# Side-chain swaps in a minibinder for a Leptospira ASCH domain-containing protein

Target, the ASCH domain-containing protein: MKIISFANTSPAFIAKEKSVTRRNWKNDYAKRFKKNELIQGWNRSPRFKGKPIGIIRLIETPYQENTFLMPEDDYAKEGFKYLDQSPHLKTGSYKDKNLKKFFEEWKQSAVLLWVVRFEYVEVFK

Starting binder: MTKQEIISELLQKGIDILNEIEDLEIKFELAKKLISEAGKYGESAKDLAIFFFMQVDDDFEEALNEYYANQ

Structure prediction before any mutation:
């Protein structure tokens, strides 16, 4: 089972407020993921002593999309809205950051990313 | 080139280079230089570069996140 870590968005993942993540993966790696695949979600990578925080199912095969075209609802689906509303849960490089502003700047950067959309199978404690 | 076009080019070229580096330490030192270059265009550009390079891979993400959380 492949692993995806959620790092600073882990609180949103645990709250089931995150349903999309965007990655700068190499094409060969991104193409190994498929619709309906089960993925283990982690709070940090295993090399950094992380732990699993849940299991997700991909609802689509990952696809590339220019960030300028990001749907407005992805502010919520990336978990940024939840974290902006719960600032005490912001960690790392997200601490004291306005993630709505960050989302808008990300849209304007107009870069090509792999979009990973998912649903929750289980969230661990 | 506009500020935004310069930043977008830096991000894209940075990803292409970082994706070809396997050594985490070398990758990390180069990323710090690229982030510093983005920072010449403002704090928002620096923050965007940090976030964008964090999306390269999960091990690299943690290294960058930890470093810039303490700056």
């Amino acid at each position: 089972m492949k692993i995806i870590s959620f790092a600073n968005t882990s609180p949103a993942f645990i709250a089931k407020e995150k349903s999309v993540t965007r990655r700068n993966w190499k094409n060969d790696y991104a193409k190994r993921f498929k619709k309906n695949e089960l993925i283990q979600g982690w709070n940090r990578s295993p090399r950094f002593k992380g732990k699993p925080i849940g299991i997700i199912r991909l609802i689509e095969t990952p696809y590339q999309e220019n960030t300028f075209l990001m749907p407005e609802d992805d502010y919520a689906k990336e978990g940024f809205k939840y974290l902006d509303q719960s600032p005490h849960l912001k960690t790392g490089s997200y601490k004291d950051k306005n993630l709505k502003k960050f989302f808008e700047e990300w849209k304007q950067s107009a870069v090509l990313l792999w979009v990973v959309r998912f649903e929750y199978v289980e969230v661990f404690k | 080139m506009t500020k935004q076009e310069i930043i977008s080019e830096l991000l894209q070229k940075g990803i292409d280079i970082l994706n070809e580096i396997e050594d985490l330490e070398i990758k990390f030192e180069l990323a710090k230089k690229l982030i510093s270059e983005a920072g010449k265009y403002g704090e928002s550009a620096k923050d965007l570069a940090i976030f964008f390079f964090m999306q390269v891979d999960d091990d690299f993400e943690e290294a960058l996140n930890e470093y810039y959380a303490n700056q």

All structures here are computed, and each outcome comes from comparing modelled interfaces rather than from measurement.

## Step 1

What happens on swapping binder Ala63 to Lys?

Prediction: The swap is tolerated. Both side chains, on helix 4, only graze target Phe48, so the extra length adds little. The starting design remains the running best, which changes only when a step improves on it.

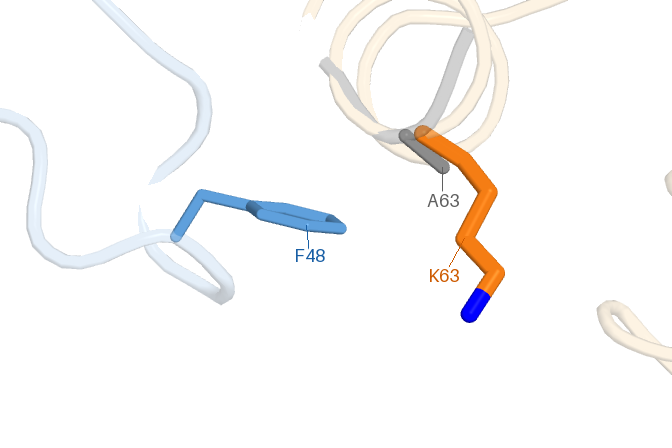
Ala63 to Lys beside target Phe48, with the old side chain gray, the new one orange and target residues blue. These views use one predicted model apiece and draw its polar contacts as dashes; the text counts only contacts that most of the models share.

## Step 2

How does the binder fare with Gln4 to Glu and Leu48 to Lys?

Prediction: It is far less likely to bind, by the model. Gln4 on helix 1 hydrogen-bonds to the backbone of target Gln108, while Leu48 on helix 3 rests against target Phe102 and Trp106. The variant cannot be placed reliably. Burying a charge among those rings may be costly, but neither swap is tested alone.

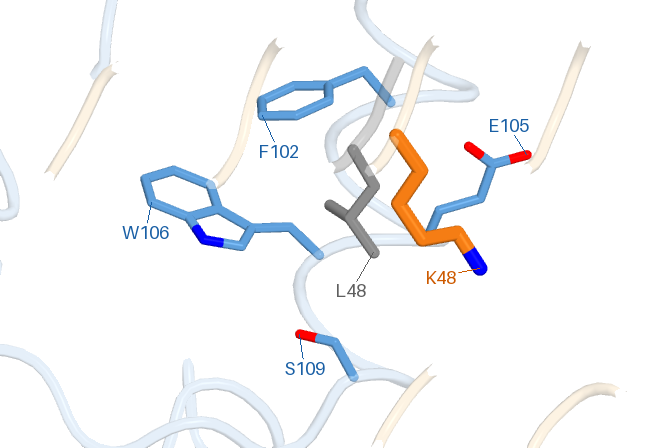
Leu48 to Lys, with target Phe102, Glu105, Trp106 and Ser109.

## Step 3

What does swapping binder Tyr41 to Phe do?

Prediction: Modelled binding is about the same. Neither ring, on helix 2, keeps contact with the target, which may explain why the hydroxyl is dispensable.

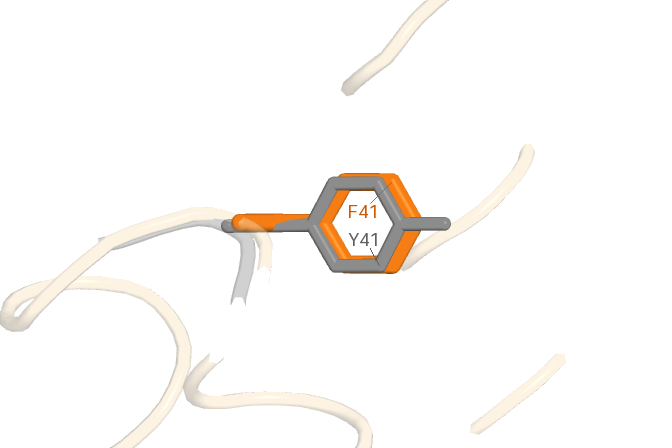
Tyr41 to Phe, with no target residue near enough to draw.

## Step 4

What follows from binder Ser8 to Tyr with Asp47 to His?

Prediction: The pair is expected to weaken binding. Ser8 on helix 1 hydrogen-bonds to the backbone of target Ser109, and Asp47 on helix 3 forms a salt bridge with target Lys97. The variant's placement is uncertain; crowding by tyrosine, loss of the negative charge, or both could be responsible.

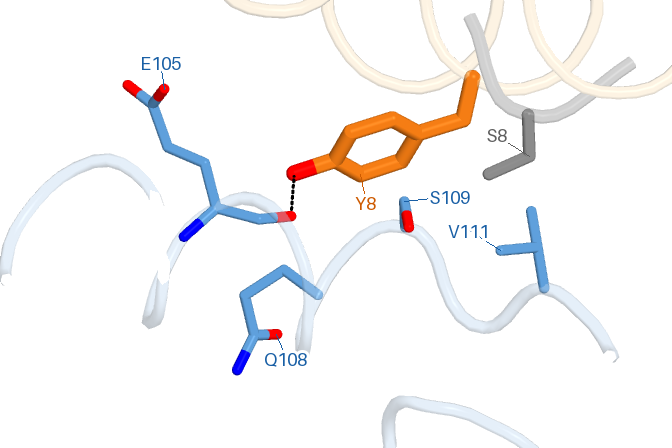
Ser8 to Tyr near target Glu105, Gln108, Ser109 and Val111.

## Step 5

How does binder Met54 to Asp affect the complex?

Prediction: The swap is severely damaging in the model. Met54 on helix 3 only brushes target Asn8 and Ser93, yet the variant has no dependable binding position. Such light contacts do not explain the loss. Aspartate may destabilize the helix or put a charge somewhere poorly hydrated.

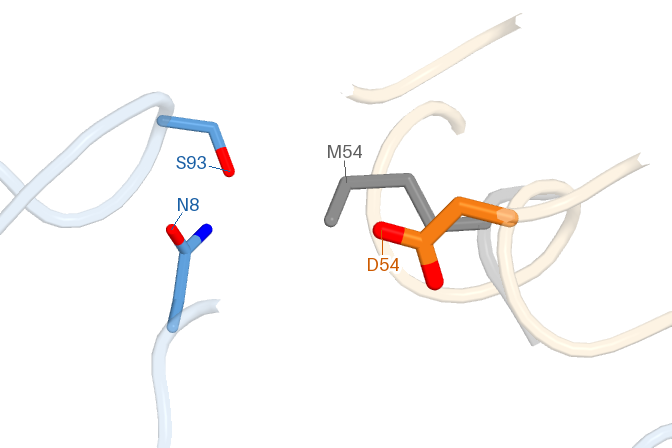
Met54 to Asp beside target Asn8 and Ser93.

## Step 6

What comes of swapping binder Ser44 to Asn?

Prediction: It is tolerated, without improvement. Serine on helix 3 hydrogen-bonds to target Glu105, whereas asparagine only skims target Lys101 and Glu105. Binder Leu48 gains contact with that glutamate, so the bond seems either minor or compensated.

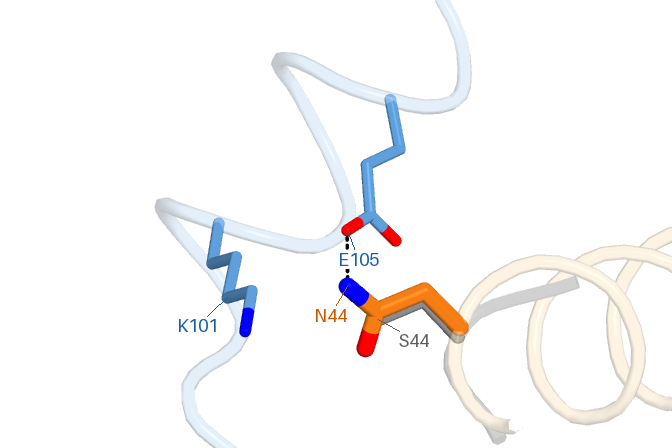
Ser44 to Asn, with target Lys101 and Glu105.

## Step 7

What is the effect of binder Phe51 to Ser plus Glu62 to Arg?

Prediction: The design is expected to bind much more weakly. Phe51 on helix 3 nestles among target Phe80, Tyr94, Phe102 and Trp106. Glu62 on helix 4 lies against target Phe48 and forms a salt bridge with Arg44. No reliable arrangement emerges for the variant. Serine probably leaves the aromatic pocket unfilled, and arginine may repel target Arg44, but their effects cannot be separated.

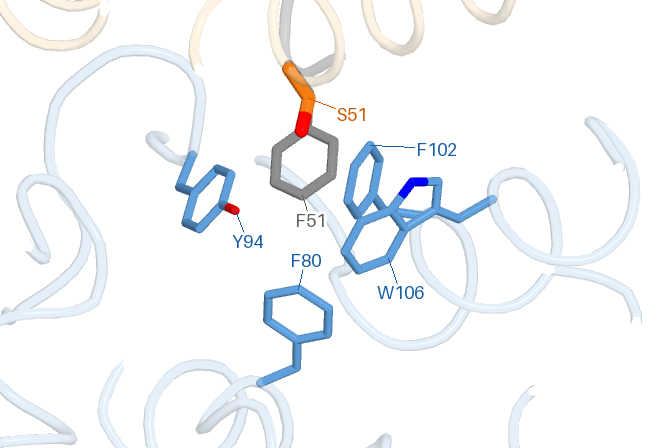
Phe51 to Ser among target Phe80, Tyr94, Phe102 and Trp106.

## Step 8

How does the binder respond to Asp59 to Ser?

Prediction: By the model, it is less likely to bind. Asp59 on helix 4 engages a target loop through a hydrogen bond to Ser45, a salt bridge with Arg47 and contact with Phe48. Short, neutral serine scarcely reaches these residues, which likely explains the loss, though contacts along binder helix 3 also shift.

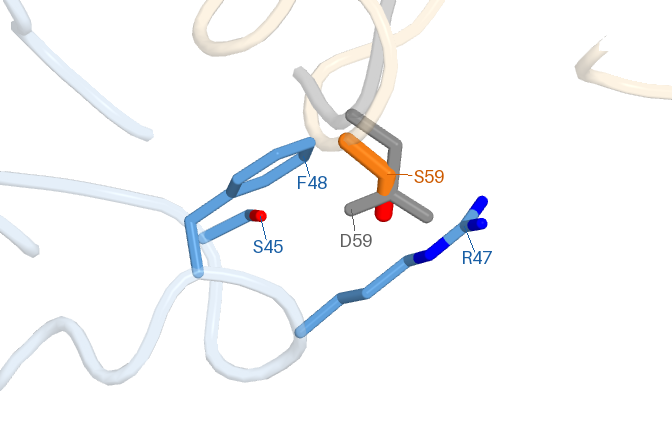
Asp59 to Ser facing target Ser45, Arg47 and Phe48.

## Step 9

What happens with binder Phe51 to Gln and Phe52 to Trp together?

Prediction: They greatly weaken modelled binding. On helix 3, Phe51 fills the target's aromatic pocket, while Phe52 lies against target Asn24, Val111 and Leu113. The new contacts cannot be trusted. Glutamine may be too polar and tryptophan too bulky, and either could account for the result.

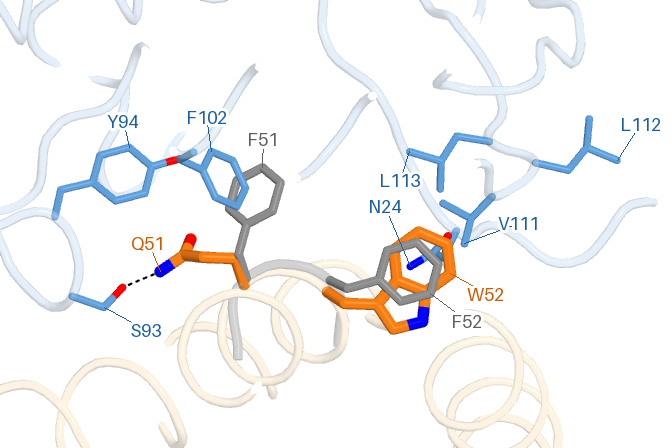
Phe51 to Gln and Phe52 to Trp, with target residues including Asn24, Tyr94, Phe102 and Val111.

## Step 10

What does binder Glu62 to Asn change?

Prediction: Expected binding holds steady. The salt bridge to target Arg44 becomes a hydrogen bond, and contact with target Arg44 and Phe48 persists. A neutral polar side chain appears sufficient here.

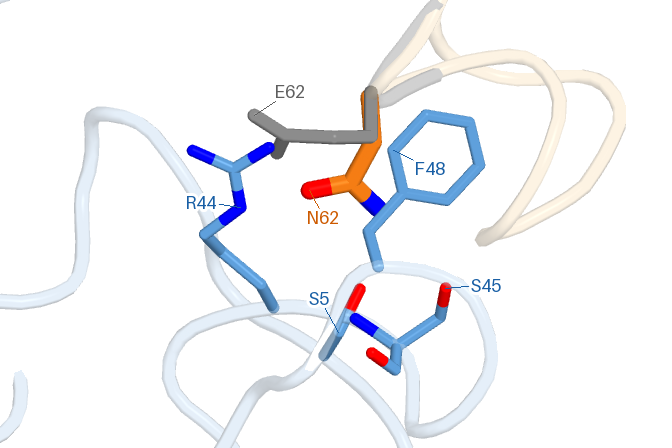
Glu62 to Asn, with target Ser5, Arg44, Ser45 and Phe48.

## Step 11

How does binder Gln4 to Leu fare?

Prediction: The design is about as likely to bind, by the model. Leucine stays against target Gln108 but cannot hydrogen-bond to its backbone, and binder Gln12 gains contact with target Val111. The lost bond seems nonessential.

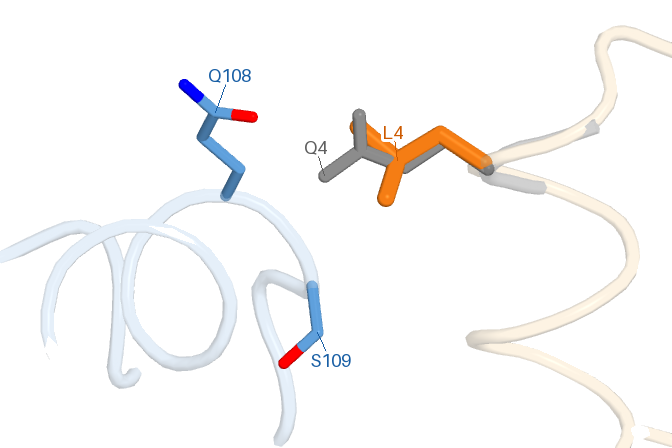
Gln4 to Leu beside target Gln108 and Ser109.

## Step 12

What results from binder Asn19 to Tyr?

Prediction: The swap is neutral. Asn19 on helix 1 hydrogen-bonds to the backbone of target Asn24 and touches Lys26. Tyrosine adds bonds to the backbone of target Trp25 and Lys26 and leans on both, while binder Glu66 meets target Phe48. The extra contacts bring no evident benefit.

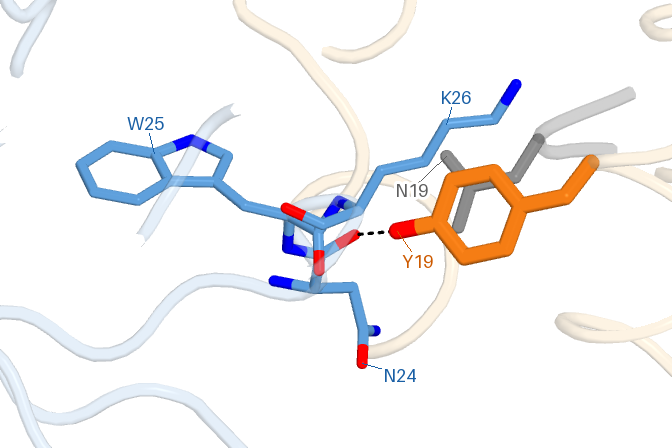
Asn19 to Tyr alongside target Asn24, Trp25 and Lys26.

## Step 13

What about binder Asp59 to Gln?

Prediction: The model finds it damaging. Glutamine hydrogen-bonds to target Arg47 but gives up the salt bridge and the contacts with target Ser45 and Phe48. Binder Asp58 also loses a bond to target Ser5. Taken with step 8, this suggests the site prefers aspartate's charge and shape to polarity alone.

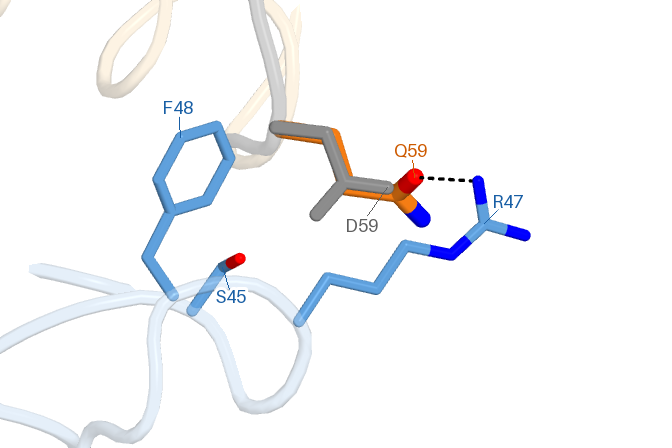
Asp59 to Gln, with target Ser45, Arg47 and Phe48.

## Step 14

What do binder Glu61 to Gln and Ala63 to Lys do together?

Prediction: They are expected to strengthen binding, and both enter the running best. On helix 4, Gln61 keeps glutamate's contact with target Ala7 and adds a hydrogen bond to target Ser5, perhaps because an amide can donate as well as accept. Lys63 settles against target Phe48, which alanine only grazes, while binder Gln4 loses some contact with target Gln108. Since Ala63 to Lys alone is neutral, Gln61 seems to matter, by itself or with the lysine.

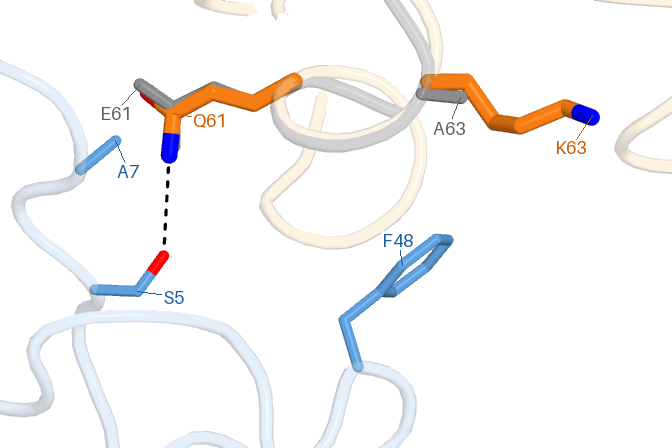
Glu61 to Gln and Ala63 to Lys, with target Ser5, Ala7 and Phe48.

## Step 15

How do binder Glu22 to Asp and Ile26 to Glu play out?

Prediction: The pair is advantageous in the model and joins the running best. Neither position 22, in a loop, nor position 26, on helix 2, holds contact with the target before or after. Binder Gln4 regains its fit against target Gln108, but the contacts offer no clear explanation.

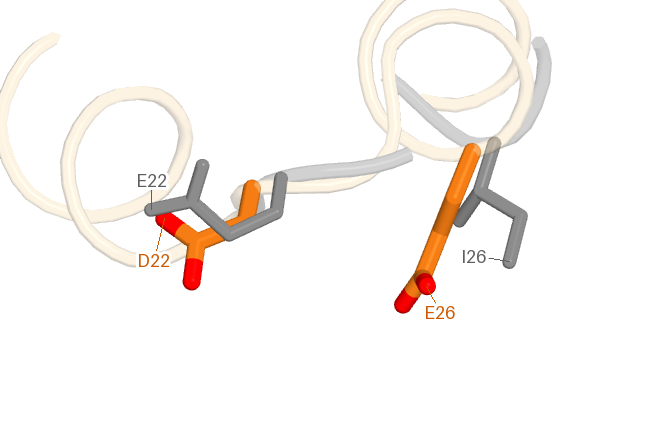
Glu22 to Asp and Ile26 to Glu, with no target residue near enough to draw.

## Step 16

What is the effect of binder Phe52 to His?

Prediction: The design is expected to bind far more tightly and becomes the running best. Histidine keeps the backbone hydrogen bond to target Asn24 and the contact with Val111. Its ring trades close contact with target Asn24 and Leu113 for Trp106, and adds hydrogen bonds to target Asn24 and Ser109. Binder Leu48 also gains contact with target Glu105 and Ser109. A compact ring with polar nitrogens plausibly suits this partly polar site better.

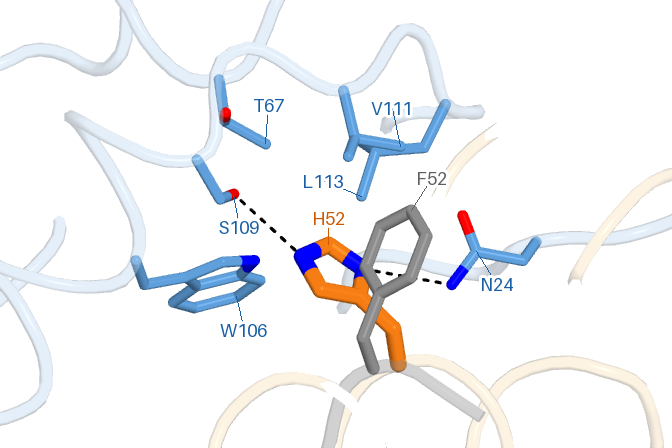
Phe52 to His among target residues including Asn24, Trp106, Ser109 and Val111.

## Step 17

What follows from binder Leu24 to Phe with Asp58 to Leu?

Prediction: Modelled binding is much weaker, and neither swap is kept. On helix 2, Phe24 loses leucine's contact with target Phe48. On helix 4, Leu58 still touches target Ser5 but lacks aspartate's hydrogen bonds to it and salt bridge with target Arg23. Binder Glu20 also loses its salt bridge with target Lys26, though His52 gains a bond to target Trp106. The lost polar network is a plausible cause, but neither swap is isolated.

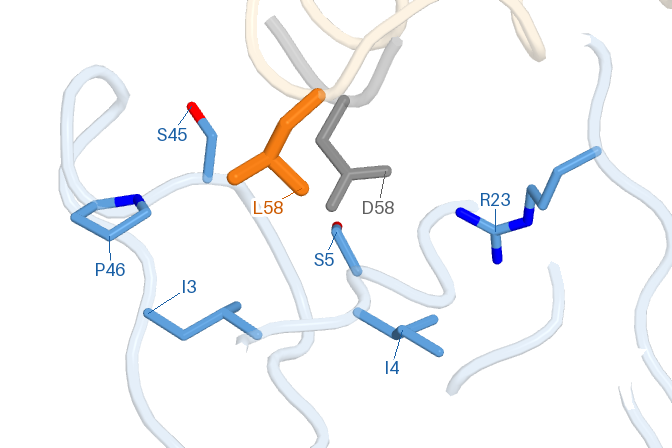
Asp58 to Leu, with target residues including Ser5, Arg23 and Ser45.

## What the predictions favor

The best design overall carries Glu22 to Asp, Ile26 to Glu, Phe52 to His, Glu61 to Gln and Ala63 to Lys. By the model, it is far more likely to bind than the starting design.

Final binder: MTKQEIISELLQKGIDILNEIDDLEEKFELAKKLISEAGKYGESAKDLAIFHFMQVDDDFQEKLNEYYANQ

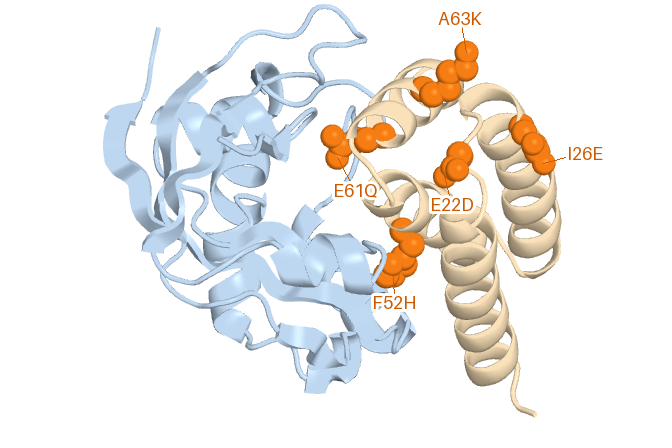
The final complex, with the target pale blue, the binder pale orange and side chains that differ from the start as orange spheres.

On binder helix 3, the predictions favor hydrophobic Leu48 and Phe51 against the target's aromatic cluster, next to a small hydrogen-bonding ring, His52, reaching target Asn24 and Ser109. On helix 4, they favor short acidic side chains at 58 and 59, facing target Arg23 and Arg47, and an amide at 61 paired with Lys63. The evidence is most direct for positions 52 and 59, which are swapped singly. Binder Asp22 and Glu26 are favored together, for unclear reasons.

Binder positions 4, 19, 41, 44 and 62 each accept a substitute without gain. The predictions disfavor neutral replacements for Asp59 and an aspartate in place of Met54. With less certainty, since the swaps come in pairs, they also argue against charge or polarity at binder positions 48 and 51, bulk at 8, and removing the acids at 47 and 58.